The starting design is an antibody Fv directed at the molybdopterin synthase catalytic subunit from Pseudomonadota. All structures and binding effects described here are computed, and none is measured in a laboratory.

Target: MLTRIEVQEEDFSVAKEYELLSANSDSGAVVTFSGLVRNTPDGQLKGLELEHYPGMTEKALNAIVKEASQRWPLQGVTVIHRVGYLPVNEQIVFVGVASGHRQQAFDAASFIMDYLKTQAPFWKKEYTQSGEQWVEAKTSDQQAADQWRNSDTSSQE

Starting design: VH: QVQLQESGPGLVKPSETLSLTCTVSGGSISDHFRTWIRQPPGKGLEWIGYIFLFGYSDYNPSLKSRVTISVDTSKSQFSLKLSSVTAADTAVYYCATSKLLDSGPGIHMDVWGHGTTVTVSS VL: DIQMTQSPSSVSASVGDRVTITCRASQGIRRRLAWYQQKPGKAPKLLIYAASNLQSGVPSRFSGSGSGTDFTLTISSLQPEDFATYYCQQAGKLPFTFGQGTKVEIK

In silico complex, binder last:
């Protein structure tokens, strides 16, 4: 299985990453997700600063991708997450999944993102017109991750 | 509220394996770092290691060759095994947990067990 | 390993006093520092995380400050229940390391 996991300051090309994922003739589906720096509803956001824990963060991402590849038959997974200061509209994160069938790709991409948002050592600080503040995890993100932890074969009825 | 309780033998002979269990009650910690820390008599705290999501772990390099941390999710427990113990391994052993904080960087132990004293002696 | 050095090693103080404890890291750790209180025979209790964030249920007389290598825990008005040993812990680099402790004693 193609596996690319990068934590980097530099931007990346979604087009190039898609080409790598779609190159395997056994893949019937590619699902991609792109996370961007979105302005706040009041228009006050200047950008985000993202920190990670070098070594530990990469290990966490590898463990998440390995778990996804054990749950679904995947041909490729790419996770790229940026760190450092990112102005509004910059790319933050890319998750790409290639599989034989579309539902596998959707499920794996969702699984990876749900765990990444809550369980990988990343911290976000918002810089606004009025100041700066570290961002807490949202309740909906934790609920999404919890659902994957509770889902197993015992509840297939 | 999550609560932690250590259990295991209070006396271990030199060269044997120290084995401790942390029992979790009052909530799930599947998304938490599950950590062991020890404190020798009259001394400060020493981080032993953690186990986290999907079983990945890191250990203090000073102990890495002798330590294993593992999880039994069916019993809501995690455990410490420390092999080839000596008198230097005599300490109070604590289990602790931490959840990643989005509001500020760092990994800290916000829930602690009560501690269990382990003496390594003939 | 990052060495954490606390000062003073002990302080003798009266109820109502302002107590300041410092912690110095041998390398920069940004704001990745926690403070713990430990009473005799008890487990450590988290007071402050991320250098300055007050843990839920901790009295507001406790505050933390600093970044980089130099950090401070302040008790603005010492109470009888605050006589304990205090530890800083860095989380900037594995292995996590603790300061040697500062004992706050009744005068």
């Amino acid at each position: 299985m193609l596996t690319r996991i990068e934590v980097q300051e530099e931007d990346f090309s979604v087009a190039k990453e898609y080409e790598l994922l779609s190159a395997n003739s056994d893949s019937g589906a590619v699902v991609t997700f792109s996370g961007l720096v979105r302005n706040t509803p009041d228009g006050q956001l200047k950008g985000l600063e993202l920190e990670h824990y070098p070594g530990m963060t990469e290990k966490a991402l590898n463990a998440i991708v390995k778990e996804a590849s054990q749950r679904w038959p995947l041909q490729g997974v790419t996770v790229i997450h940026r760190v450092g200061y990112l102005p509004v509209n910059e790319q933050i994160v890319f998750v790409g999944v290639a599989s034989g069938h579309r539902q596998q790709a959707f499920d794996a991409a969702s699984f990876i993102m749900d765990y990444l948002k809550t369980q990988a050592p990343f911290w976000k600080k918002e810089y606004t017109q009025s100041g700066e503040q570290w961002v807490e995890a949202k309740t909906s993100d934790q609920q999404a991750a919890d659902q994957w932890r509770n889902s197993d074969t015992s509840s297939q009825e | 509220q999550v609560q932690l309780q250590e259990s295991g033998p209070g006396l271990v002979k030199p060269s044997e394996t120290l084995s401790l269990t942390c029992t979790v009650s009052g909530g799930s910690i599947s998304d938490h770092f599950r950590t062991w820390i020890r404190q020798p008599p009259g001394k400060g705290l020493e981080w032993i290691g953690y186990i986290f999501l999907f079983g990945y772990s890191d250990y203090n390099p000073s102990l890495k060759s002798r330590v294993t941390i593992s999880v039994d999710t069916s019993k809501s427990q995690f455990s410490l095994k420390l092999s080839s113990v000596t008198a230097a391994d005599t300490a109070v052993y604590y289990c602790a947990t931490s959840k990643l904080l989005d509001s500020g960087p760092g990994i800290h132990m916000d829930v602690w067990g009560h501690g269990t004293t382990v003496t390594v002696s003939s | 390993d990052i060495q954490m050095t606390q000062s003073p090693s002990s302080v003798s103080a009266s109820v109502g006093d302002r107590v300041t404890i410092t912690c110095r890291a041998s390398q920069g750790i940004r704001r990745r520092l926690a403070w713990y209180q430990q009473k005799p025979g008890k487990a450590p209790k988290l007071l402050i995380y991320a250098a300055s964030n007050l843990q839920s249920g901790v009295p507001s007389r406790f505050s933390g400050s600093g970044s980089g290598t130099d950090f401070t825990l302040t008790i603005s008005s010492l109470q009888p229940e605050d006589f304990a040993t205090y530890y800083c812990q860095q989380a900037g680099k594995l292995p996590f390391t603790f300061g040697q402790g500062t004992k706050v004693e009744i005068k």

Numbering is sequential along each chain. Binder residues are marked VH or VL, and unmarked residues are the target's.

CDR-H2 lies against a helical surface, with VH L53 and VH F54 contacting I64 and Y115, and VH D58 forming a salt bridge with K59. CDR-H3 reaches W123 and W134. CDR-L3 hydrogen-bonds to Y53, while VL R30 and VL R32 pair with E51. This design is the first running best.

## Trial 1

The binder bearing VL G92→D and VL F96→M is predicted to perform like the running best, which stays in place. In CDR-L3, the aspartate only grazes Y53 and P54, and methionine gives up most of the ring's contact with Y53. That aromatic contact appears dispensable here.

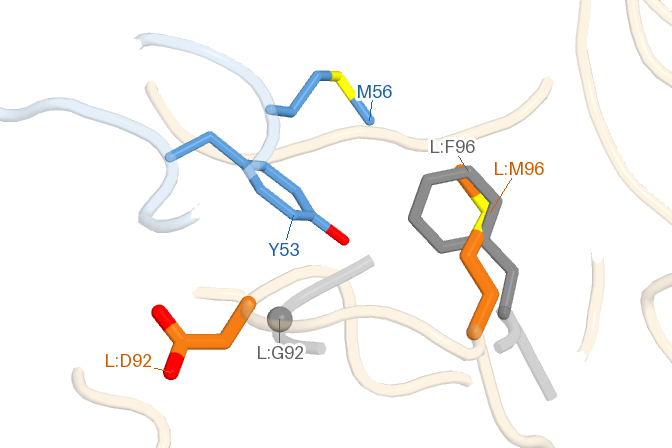
VL G92→D and VL F96→M near Y53 and M56, with old side chains gray, new ones orange and target residues blue. In every panel, a dashed line is a polar contact in that particular model; the text follows the consensus of the predictions, so the two can differ.

## Trial 2

VH D102→G with VH G104→V gives a predicted affinity gain and becomes the running best. In CDR-H3, valine keeps the backbone hydrogen bond to W123 and adds nonpolar contact with W134. Glycine removes a charge that made little contact. Either swap could be responsible.

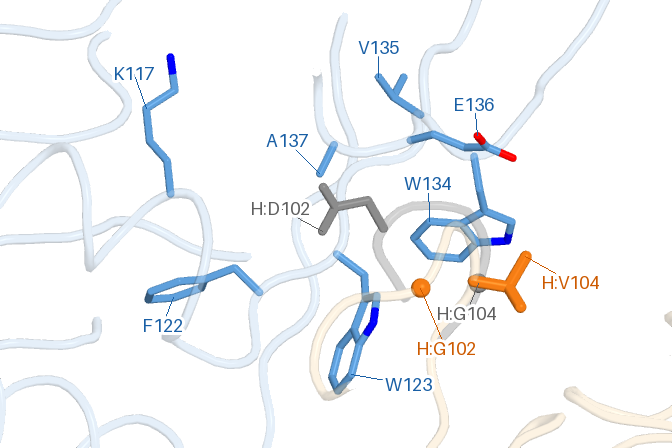
VH D102→G and VH G104→V near W123, W134 and E136.

## Trial 3

Swap in VH Y50→L and VH L101→A, and the modelled binder binds much like the running best, so neither is kept. The smaller side chains largely release M56 and T118, respectively. VH Y56 gains contact with M56, perhaps compensating.

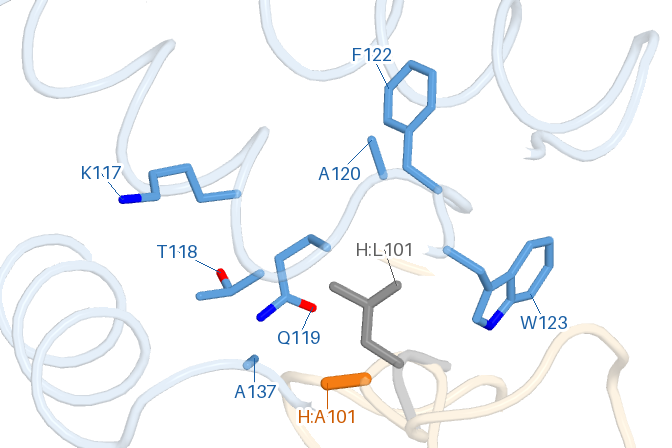
VH L101→A near T118 and A137.

## Trial 4

The variant with VH V104→M and VH P105→K is modelled as a weaker binder and is dropped. Methionine touches both tryptophans but loses the backbone hydrogen bond to W123. Lysine trades proline's contacts with E51, W123 and W134 for a salt bridge to E136. The pose shifts and CDR-L3 loses hydrogen bonds to Y53, which the new charge pair apparently cannot offset.

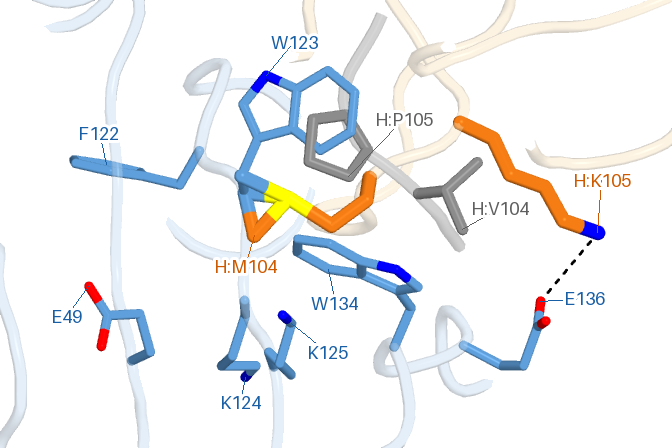
VH V104→M and VH P105→K near W123, W134 and E136.

## Trial 5

For VH L53→V, VH P105→A and VL L94→P, the predicted effect is strongly detrimental. Valine retains Q119 but no longer reaches Y115, and alanine makes no stable contact. The new proline, which lacks a backbone NH, loses the leucine's hydrogen bond and side-chain contact with Y53. With separate patches disturbed, no single swap can be blamed.

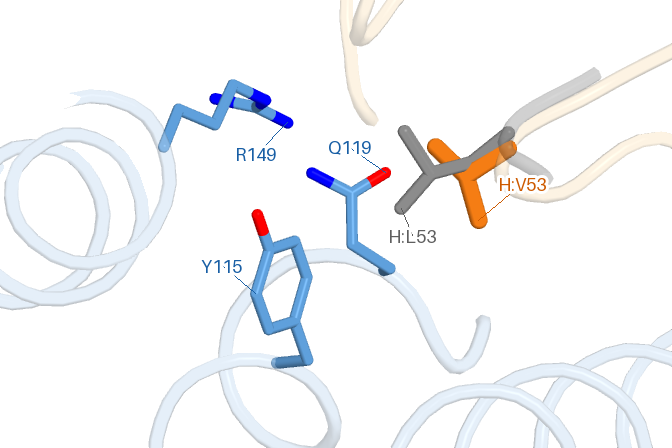
VH L53→V near Y115 and Q119.

## Trial 6

With VH S30→F and VH L101→F, predicted affinity is essentially unchanged, and neither is kept. In CDR-H1, VH F30 exchanges a hydrogen bond to R149 for contacts including Y115. VH F101 leaves T118 for Q119, A120 and P121, while VH L100 loses P121. The added bulk seems merely to redistribute contacts.

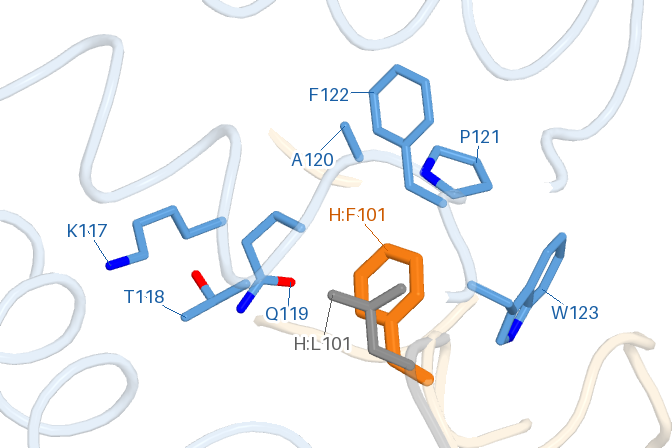
VH L101→F near T118, Q119, A120 and P121.

## Trial 7

The binder bearing VH S30→R, VH F54→Y and VH Y56→H is predicted to fall far below the running best. Arginine replaces the hydrogen bond to R149 with a like-charge encounter. Tyrosine hydrogen-bonds to R71 and Y115 but leaves A63 and I64, and histidine loses A60. Repulsion and poorer nonpolar contact plausibly outweigh the new bonds.

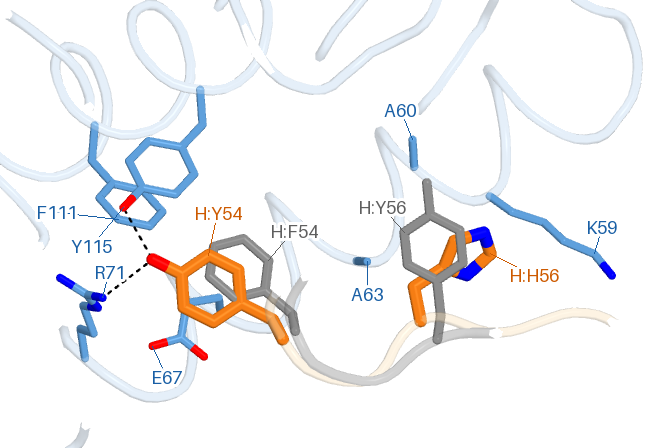
VH F54→Y and VH Y56→H near A63, R71 and Y115.

## Trial 8

VH V104→G with VH P105→M gives a predicted affinity loss. Both positions now only skim the tryptophan patch, and the backbone hydrogen bond to W123 disappears, as do some from CDR-L3 to Y53. Flexible methionine seems a poor substitute for proline's compact ring, although the valine is removed too.

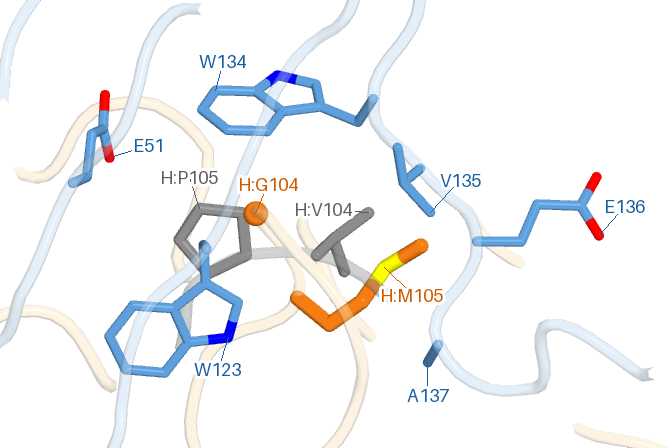
VH V104→G and VH P105→M near E51, W123 and W134.

## Trial 9

Swap in VH G102→N and VL R30→L, and predicted binding stays level, leaving the running best in place. Asparagine adds hydrogen bonds to F122 and E136 where glycine made little contact. Leucine forfeits the salt bridge to E51, and VH V104 loses W134. Gains and losses may cancel.

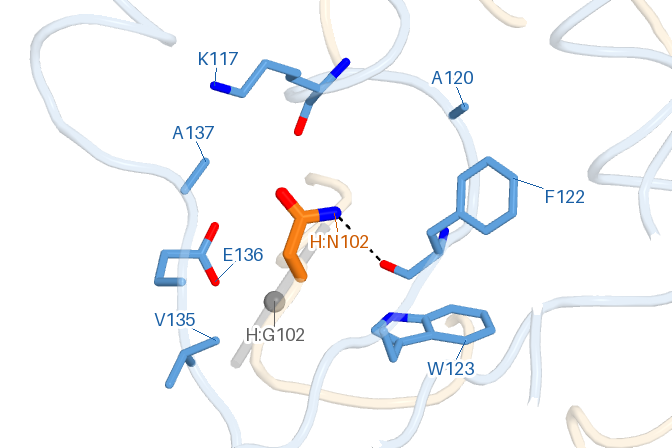
VH G102→N near F122 and E136, with the old binder laid onto the new pose.

## Trial 10

The variant with VH Y50→H, VH L100→I and VH I107→T is modelled as a weaker binder. Histidine preserves contact with M56, but isoleucine keeps only Q119, losing A120 and P121. The smaller, polar threonine leaves M56 and scarcely reaches Y53. Reduced nonpolar coverage by CDR-H3 is a likely cause.

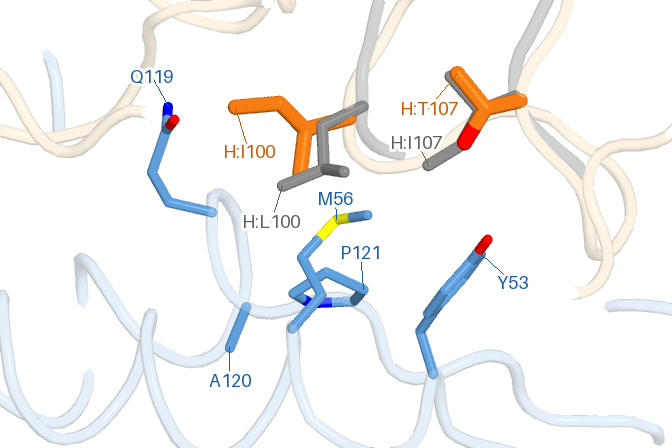
VH L100→I and VH I107→T near Y53, M56 and P121.

## Trial 11

For VH V104→G with VH P105→A, the predicted effect is strongly detrimental. The small residues surrender the hydrogen bond to W123 and nearly all contact with the tryptophans and E51. The sequence differs from trial 8 only at VH 105, so alanine appears even less suitable than methionine in this setting.

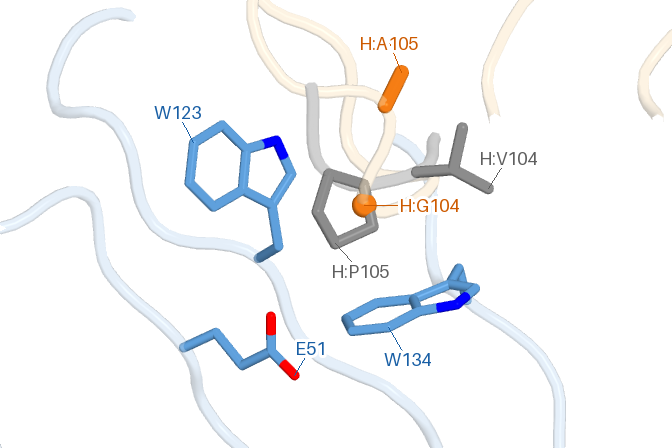
VH V104→G and VH P105→A near E51, W123 and W134.

## Trial 12

With VH D31→N and VL A91→S, predicted affinity is higher, and this becomes the running best. Asparagine, like the aspartate, only brushes Q119 and Q142, and serine keeps the backbone hydrogen bond to Y53. The contacts do not explain the gain, though removing a negative charge near D146 may help.

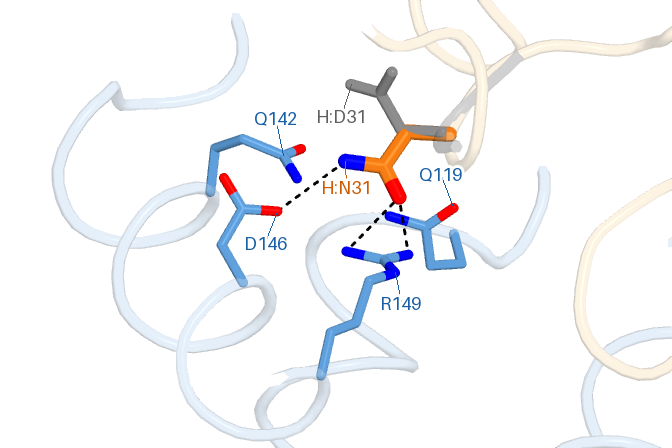
VH D31→N near Q119, Q142, D146 and R149.

## Trial 13

The binder bearing VH N31→R and VH P105→A is predicted to underperform the running best. Arginine reaches Y115 and Q119 and forms a salt bridge with D146, but sits near the like-charged R149. Alanine holds only W123, and VH V104 loses W134. The result fits the earlier losses on replacing this proline, although arginine may contribute.

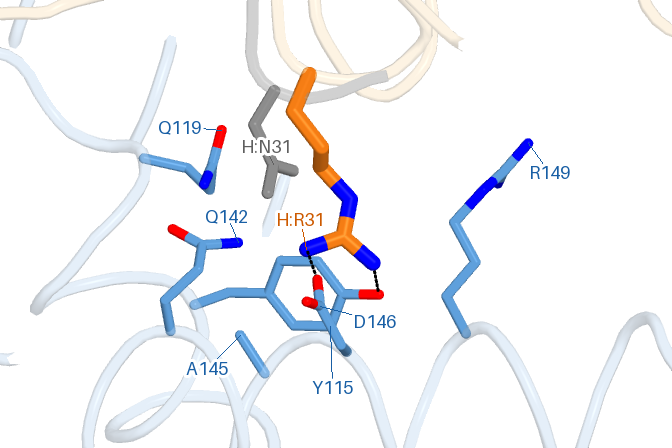
VH N31→R near Y115, D146 and R149.

## Trial 14

VH F33→L, VH F52→L and VH L101→R give predicted affinity parity and are not kept. VH L33 still contacts M56, and VH L52 meets A60 instead of Q119. Arginine retains T118 and hydrogen-bonds to the backbone of L116, K117 and A120, yet the set brings no net benefit.

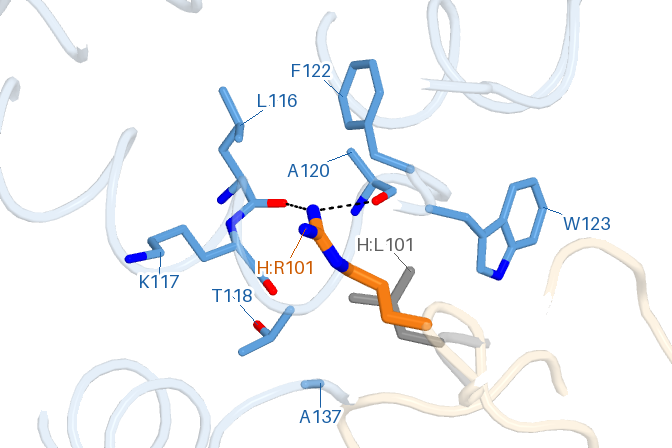
VH L101→R near L116, K117, T118 and A120.

## Trial 15

Swap in VH F52→L, VH Y56→A and VH S103→G, and the design is predicted to bind more strongly, becoming the running best. Leucine again moves from Q119 to A60, alanine keeps only K59, and glycine loosens contact with E136. Elsewhere, VH I107 gains W123, while VH S30 and VL G92 gain backbone hydrogen bonds to Q119 and Y53, respectively. Smaller side chains may let the loops seat better, but no swap is isolated.

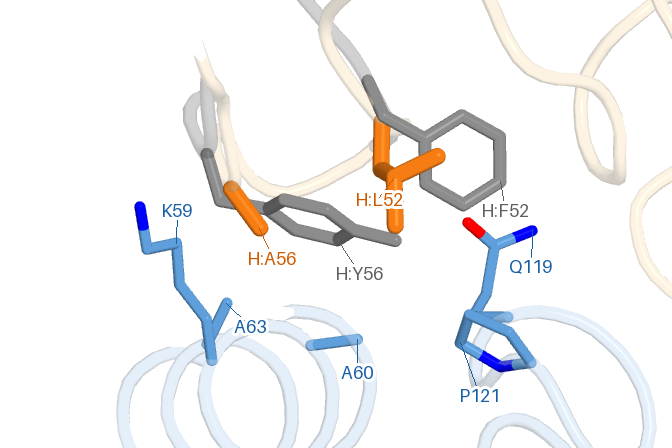
VH F52→L and VH Y56→A near K59, A60 and Q119.

## Trial 16

The variant with VH D58→E, VH G103→E and VH G106→P is modelled as a weaker binder and is dropped. VH E58 preserves the salt bridge to K59, but VH E103 brings a negative charge against E136. Proline makes no stable contact where glycine grazed W123, and VH V104 and VH I107 lose their hold on that residue. Repulsion or a distorted CDR-H3 could be responsible.

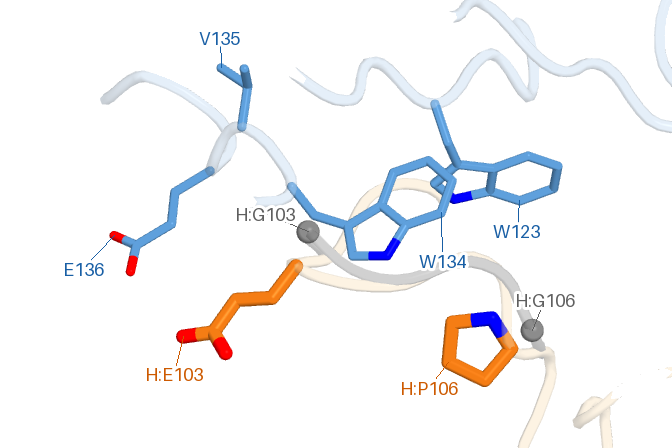
VH G103→E and VH G106→P near W123 and E136.

## Resulting design and target preferences

The best design comes from trial 15 and carries VH D31→N, F52→L, Y56→A, D102→G, S103→G and G104→V, plus VL A91→S. It is predicted to bind far better than the start, with a confidently modelled interface.

Final design: VH: QVQLQESGPGLVKPSETLSLTCTVSGGSISNHFRTWIRQPPGKGLEWIGYILLFGASDYNPSLKSRVTISVDTSKSQFSLKLSSVTAADTAVYYCATSKLLGGVPGIHMDVWGHGTTVTVSS VL: DIQMTQSPSSVSASVGDRVTITCRASQGIRRRLAWYQQKPGKAPKLLIYAASNLQSGVPSRFSGSGSGTDFTLTISSLQPEDFATYYCQQSGKLPFTFGQGTKVEIK

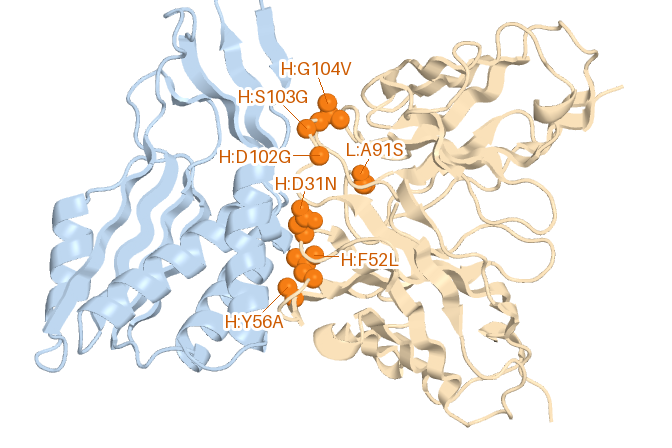
The whole final complex, with the target pale blue, the binder pale orange and side chains that differ from the start as orange spheres.

The predictions favor compact nonpolar residues against W123 and W134, supplied by VH V104 and VH P105. Every variant replacing that proline fares worse, though always alongside other swaps. They also favor hydrophobic side chains at VH L53 and VH F54 for the helical surface around Y115, VH L100 for P121, and VH I107 and VL L94 for Y53 and M56. The best model holds Y53 through CDR-L3 backbone hydrogen bonds, K59 through acidic VH D58, and E51 through basic VL R30 and VL R32.

Small residues suit VH 56, 102 and 103 in these predictions, neutral asparagine suits VH 31, and VH 101 tolerates varied side chains. The models argue against placing like charges beside R149 or E136, and against trading the central nonpolar contacts for extra hydrogen bonds or salt bridges.